# Shaping a minibinder for a DUF3574 protein

Our target is a DUF3574 domain-containing protein from Pseudomonadota.

Target sequence: MAKLIAGRLGALLLSGCISGSEARLAAAGPCRVGAPMVETMLFLGMARPDGSVSRYEFQQFIAAEVAPRWKEGFTILEGEGLWLSEQRGVTEHESSRVPERFHDGGAEASAGVEAIRDAYIKTFEEDAMLRTDRTTCADF

Starting binder sequence: MATNAEFYHHLATNPVELDGEPGWIPSGNMQTEDLPGGRARIRAELINPRDETAIVDLLARVYDDDSIEVEVTEIRERFR

Predicted complex (target, then binder):
Amino acid sequence: MAKLIAGRLGALLLSGCISGSEARLAAAGPCRVGAPMVETMLFLGMARPDGSVSRYEFQQFIAAEVAPRWKEGFTILEGEGLWLSEQRGVTEHESSRVPERFHDGGAEASAGVEAIRDAYIKTFEEDAMLRTDRTTCADF
Amino acid sequence: MATNAEFYHHLATNPVELDGEPGWIPSGNMQTEDLPGGRARIRAELINPRDETAIVDLLARVYDDDSIEVEVTEIRERFR
């Protein structure tokens, strides 16, 4: 059974007065330190149809697809995803890696993120992956 | 002299050999120290196709045409 990936979009980001940014609580006022930036996280699952993505394969992907697009730097977090499969009645577990980058929120930056997502899906035969964007204050 | 990012890219696209075993690419911390004569000392964590990791020292030479050559000078630690 295919996984359901909620949040295809904007299902919530939609309508409502304060929701002109409501799905995201507005950052309080101007930044006290740094400047507004968009924090993007990509949740890259390590499971694949015939096994798992090895650490070596992941590093090859990072070198080929992520580092060249995110030359100013990024962080990779590690995570574990757990969810109840209603079809199988068991909790499913999937390790994940979460590249994180801060950027200006422009169309070019977003297109670069989508290029990484597309490359990961094609390389590892994923159905989809979660991307989250969030405005925050950042100082480098 | 080449930057840390340029050394990273070189090592990632030109995997090194350790103890006769090819395929090692960067996987963690990498630190670079410039040396006289267009050289640099690199300490890097590498990973191989079997997901084994190692910490190595390399000597790099950057030529006038920006080409890079590296040589592993010591395997400091190796993990599985």

Nothing here is measured in an experiment: structures and binding effects alike are computed predictions.

## The first helix and the contacts around target Y56

We begin with A5I, in the binder's first helix, where alanine has no steady target contact. With A5I in place, predicted binding rises. Isoleucine just grazes target K71, so its longer reach may help. We carry A5I forward in the template, our best design so far.

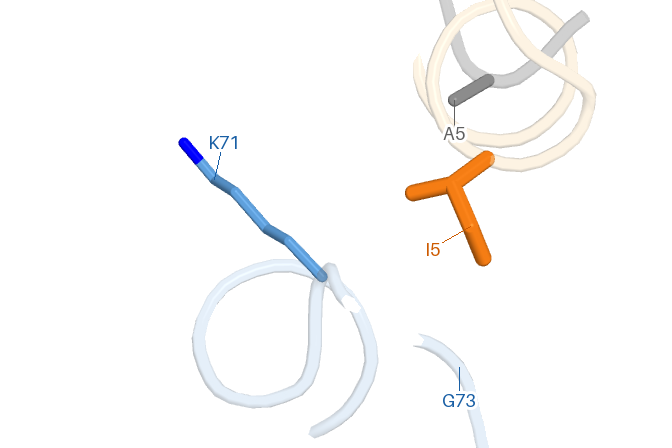
A5I beside target K71 and G73, with the old side chain gray, the new one orange and target residues blue. Throughout, dashed lines are the polar contacts of just the one model drawn; the discussion ignores those that don't recur across predictions.

Next is P49E, at a binder loop proline resting against target Y56. Now, when it comes to P49E, modelled binding gets worse. Glutamate still meets that tyrosine, but binder G23 loses its backbone hydrogen bond to it, suggesting that a flexible, charged replacement unsettles the local fit.

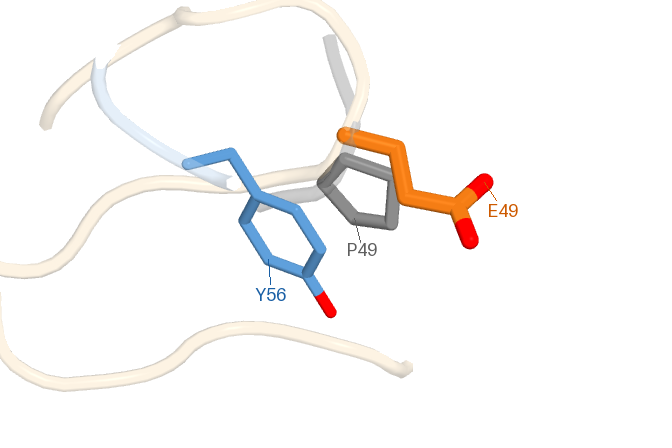
P49E beside target Y56.

Back in the helix, H10L replaces a histidine with no lasting target contact. This variant has lower predicted affinity than the template. Leucine finds no partner either, while binder Y8 shifts from target A63 to I62. The contacts leave the decline unexplained.

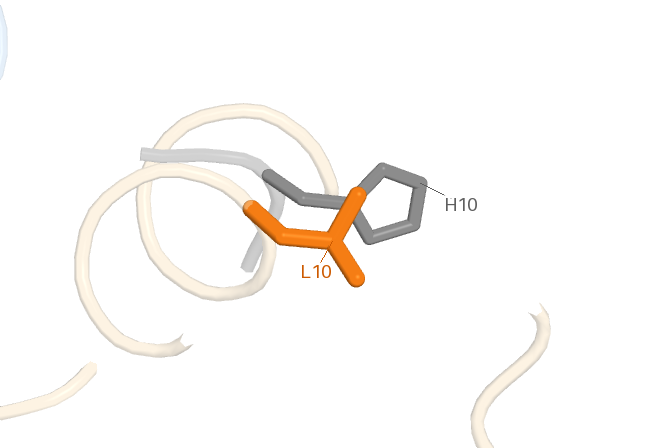
H10L, with no target residue near enough to draw.

P49W swaps the proline against target Y56 for tryptophan. On the binder, it brings computed binding down relative to the template. Tryptophan keeps the contact, but binder G23 again loses its hydrogen bond, perhaps because the large ring displaces the tyrosine.

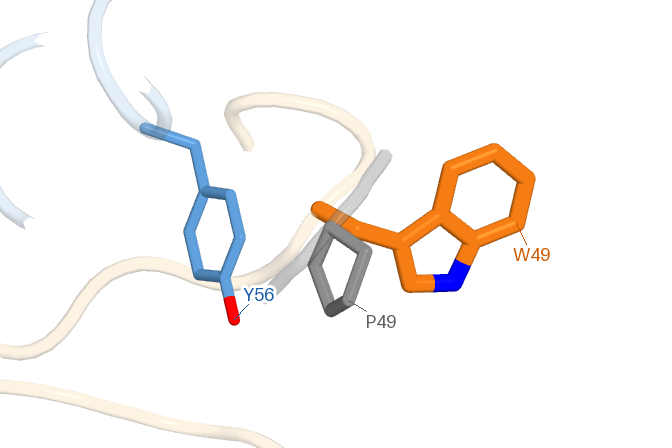
P49W next to target Y56.

In the binder's fourth strand, I47T changes an isoleucine lying against target R55, Y56 and Q59. With I47T in place, predicted binding falls. Threonine only brushes the latter two, and binder D51 loses its hydrogen bond to target Y56. The smaller, polar side chain probably underfills this patch, and new helix contacts with target Q60, A63 and A64 do not compensate.

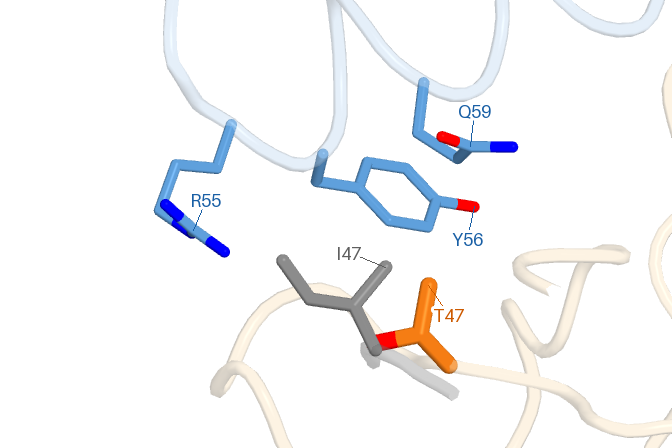
I47T with target R55, Y56 and Q59.

I5L revisits the binder isoleucine that grazes target K71. When it comes to this substitution, modelled binding stays about where it was. Leucine settles against target K71 and E72, while binder Y8 leaves target A63. Gain and loss may cancel, and we keep isoleucine.

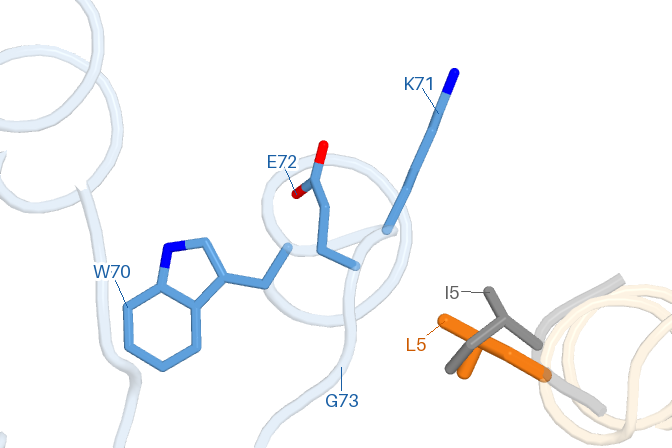
I5L with target W70, K71, E72 and G73.

## The start of the target helix

D51H alters the binder's fifth strand, where aspartate hydrogen-bonds to the backbone of target Y56. This variant's predicted affinity is far lower than the template's. No reliable bound arrangement emerges. Aspartate suits the exposed backbone NH groups at the start of a helix, and a histidine ring probably cannot take over that role.

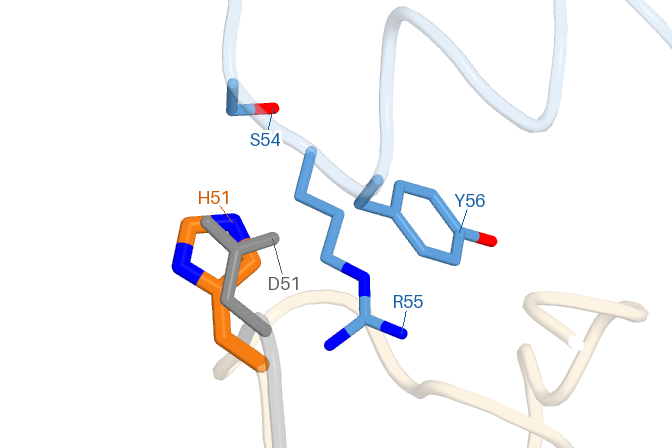
D51H with target S54, R55 and Y56.

D51N gives that same partner of target Y56 a similar shape without the charge. On the binder, it sends computed binding down against the template. The hydrogen bond survives, and binder Y8 gains contact with target I62. So charge itself seems useful, plausibly complementing the helix's partially positive end and nearby target R55.

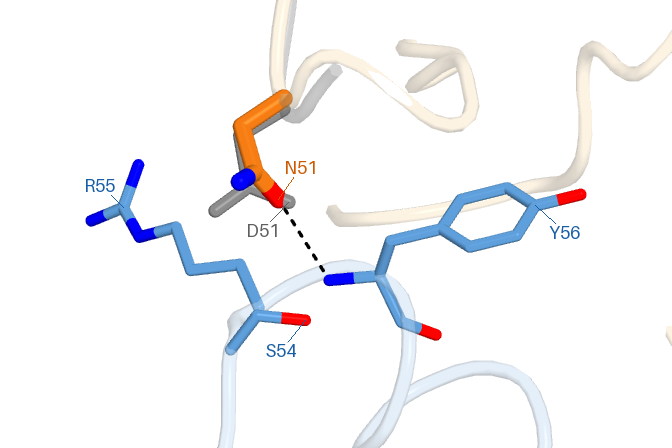
D51N beside target S54, R55 and Y56.

D51E keeps the charge but lengthens the side chain that meets the target Y56 backbone. With D51E in place, predicted binding falls sharply. The binder cannot be placed with confidence. Apparently this position needs aspartate's short reach as well as its charge, and the template retains it.

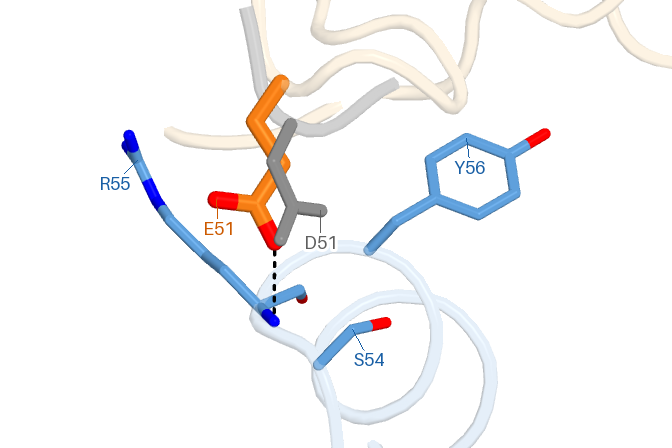
D51E near target S54, R55 and Y56.

## The target surface from Y56 to P68

A12R replaces a binder helix alanine that lightly touches target A63. Now, for A12R, modelled binding gets much worse. There is no trustworthy complex to inspect, but a long, charged arginine may simply not fit between the helices.

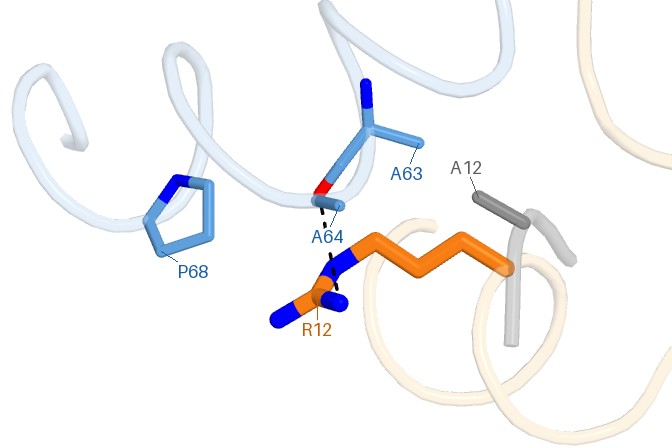
A12R with target A63, A64 and P68.

A12G removes the methyl group from that alanine beside target A63. This variant has far higher predicted affinity than the template. Glycine still only skims that residue, but binder I5 now lies against target A67, G73 and F74, while binder Y8 leaves target A67. Less bulk probably lets the helix reseat, improving packing two turns away. A12G joins the template.

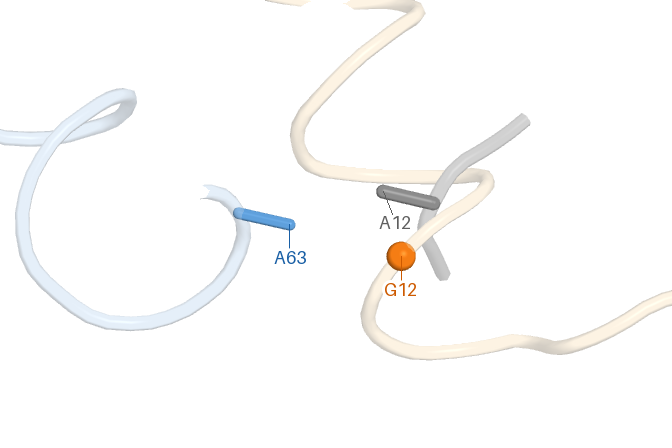
A12G beside target A63.

H9Y changes a binder helix histidine that hydrogen-bonds to the target A63 backbone and leans on target P68. On the binder, it takes computed binding below the new template's. Tyrosine keeps the proline contact but loses the hydrogen bond, probably because its donor group sits too far out.

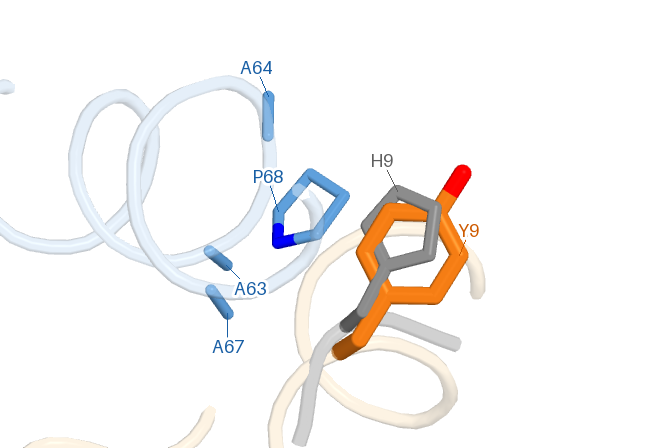
H9Y with target A63, A64, A67 and P68.

G12K puts lysine where the binder's glycine skims target A63. With G12K in place, predicted binding falls steeply. As with arginine, no dependable placement emerges, which supports the idea that this spot has little room.

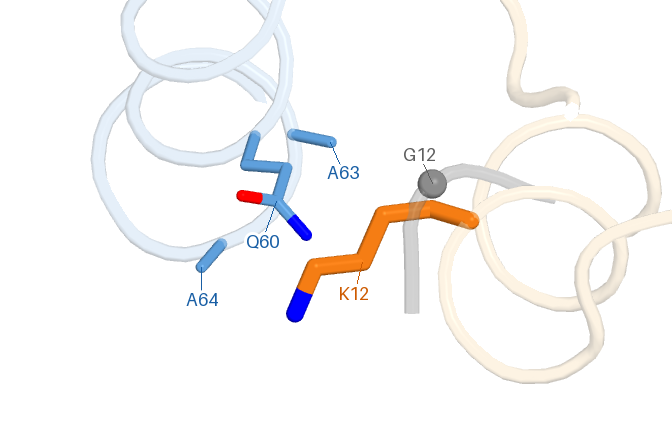
G12K with target Q60, A63 and A64.

I47W enlarges the binder strand residue that rests on target R55, Y56 and Q59. When it comes to I47W, modelled binding gets far worse. Tryptophan touches all three, binder E6 gains a salt bridge to target K71, and binder Y8 meets target I62 and A67. But binder D51 loses its hydrogen bond, and binder I5 and S27 part from target G73 and Q59, respectively. The bulk likely levers the binder out of position.

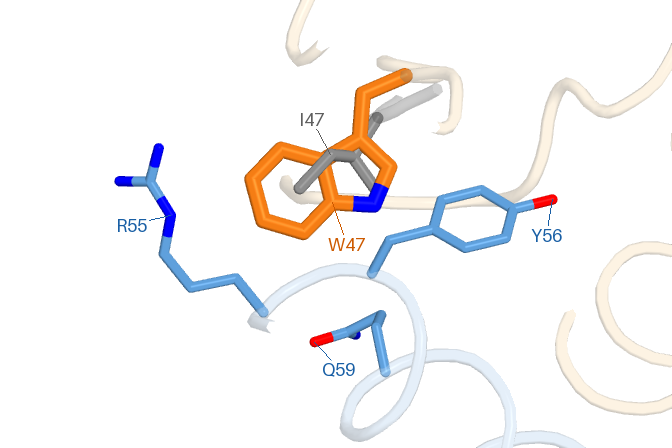
I47W with target R55, Y56 and Q59.

Y8L replaces a binder helix tyrosine that hydrogen-bonds to target Q59 and contacts target A63. This variant's predicted affinity is higher than the template's. Leucine gives up the hydrogen bond and nestles against target A63 and A67. A compact nonpolar side chain seems to suit these alanines better, and we carry Y8L forward.

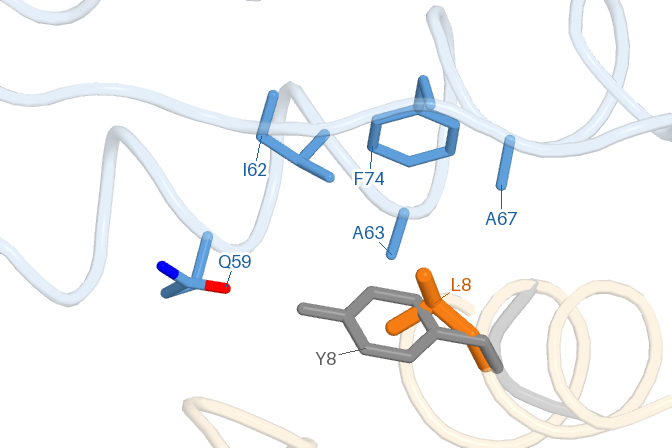
Y8L with target Q59, I62, A63, A67 and F74.

## The binder's second strand and surrounding contacts

G23Y adds a ring in the binder's second strand, where the glycine backbone hydrogen-bonds to target Y56. On the binder, it drives computed binding far below the template's. The bound arrangement becomes uncertain. Tyrosine may crowd its neighbors or disfavor a backbone shape that glycine allows.

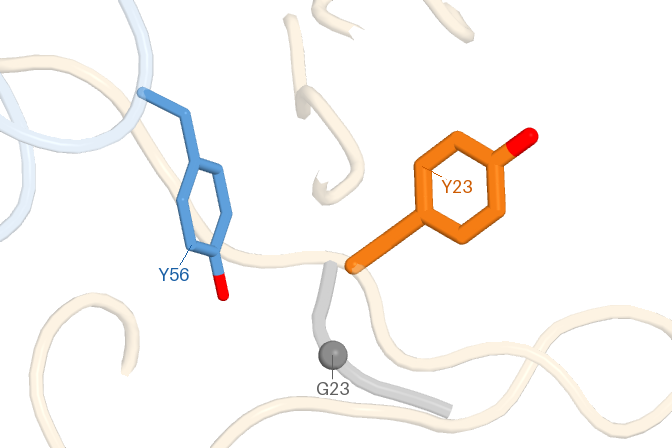
G23Y laid onto the earlier design's pose, beside target Y56.

T13V changes a binder helix threonine that sits against target A64. With T13V in place, predicted binding stays about level. The similarly shaped valine makes the same contact, suggesting that the hydroxyl matters little. Threonine stays.

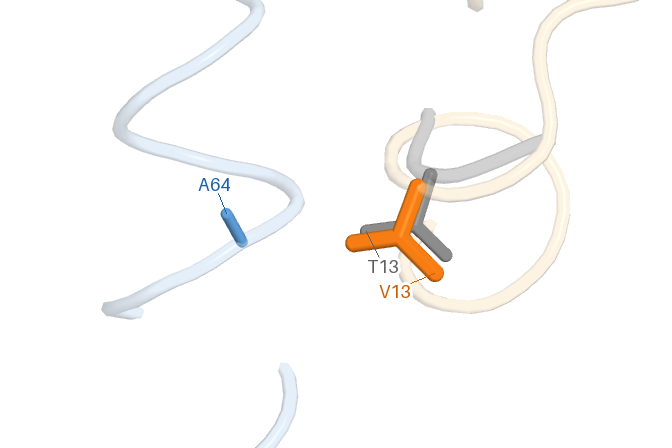
T13V beside target A64.

P26G removes a proline ring from the binder's second strand, where it brushes target Q59. Now, for P26G, modelled binding remains roughly where it was. Glycine keeps the faint contact, though binder D51 loses its hydrogen bond to target Y56. The contacts do not explain why that loss is tolerated. We keep proline.

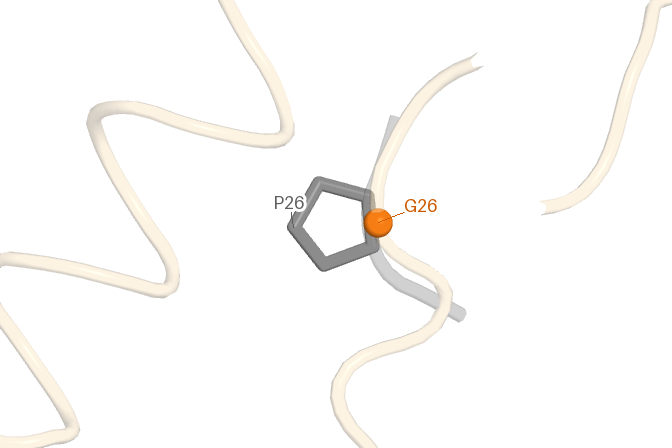
P26G, with no target residue close enough to show.

P49I puts isoleucine in place of the binder loop proline against target Y56. This variant's predicted affinity is similar to the template's, so the template stands. The contact persists, as does the hydrogen bond from binder G23. A moderately sized nonpolar residue seems to preserve a fit that glutamate and tryptophan disturb.

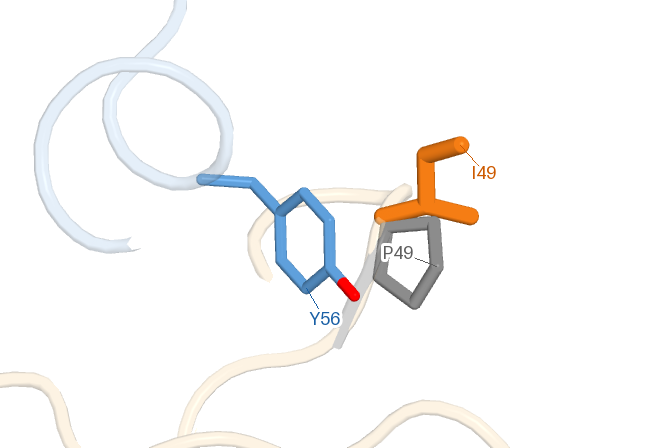
P49I beside target Y56.

## The whole interface

The best design is A5I+Y8L+A12G. Its interface is modelled with confidence, and it is predicted to bind far better than the starting binder.

Final sequence: MATNIEFLHHLGTNPVELDGEPGWIPSGNMQTEDLPGGRARIRAELINPRDETAIVDLLARVYDDDSIEVEVTEIRERFR

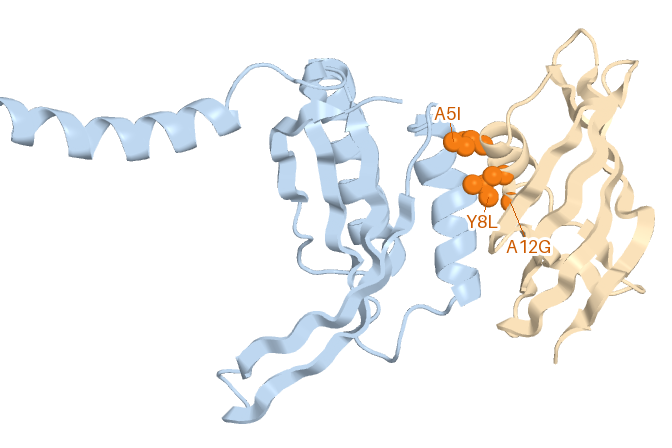
The whole final complex, with the target pale blue, the binder pale orange and the side chains that differ from the start as orange spheres.

So what does this target want? Along the binder's helix, the predictions favor a branched nonpolar residue at position 5, where isoleucine reaches target A67, K71, G73 and F74, and leucine at 8, against target A63 and A67. They favor histidine over tyrosine at binder position 9, bonding to the target A63 backbone, and glycine at 12, where arginine and lysine should be avoided. Binder position 13 accepts threonine or valine against target A64.

Around target Y56, the predictions favor a binder with glycine at 23, isoleucine at 47, proline or isoleucine at 49, and a short, charged aspartate at 51. Binder I25 and S27 also contact this target helix, though no variant tests them. The changes to avoid are large rings at binder positions 23, 47 and 49, a small polar residue at 47, glutamate at 49, and even close relatives of aspartate at 51.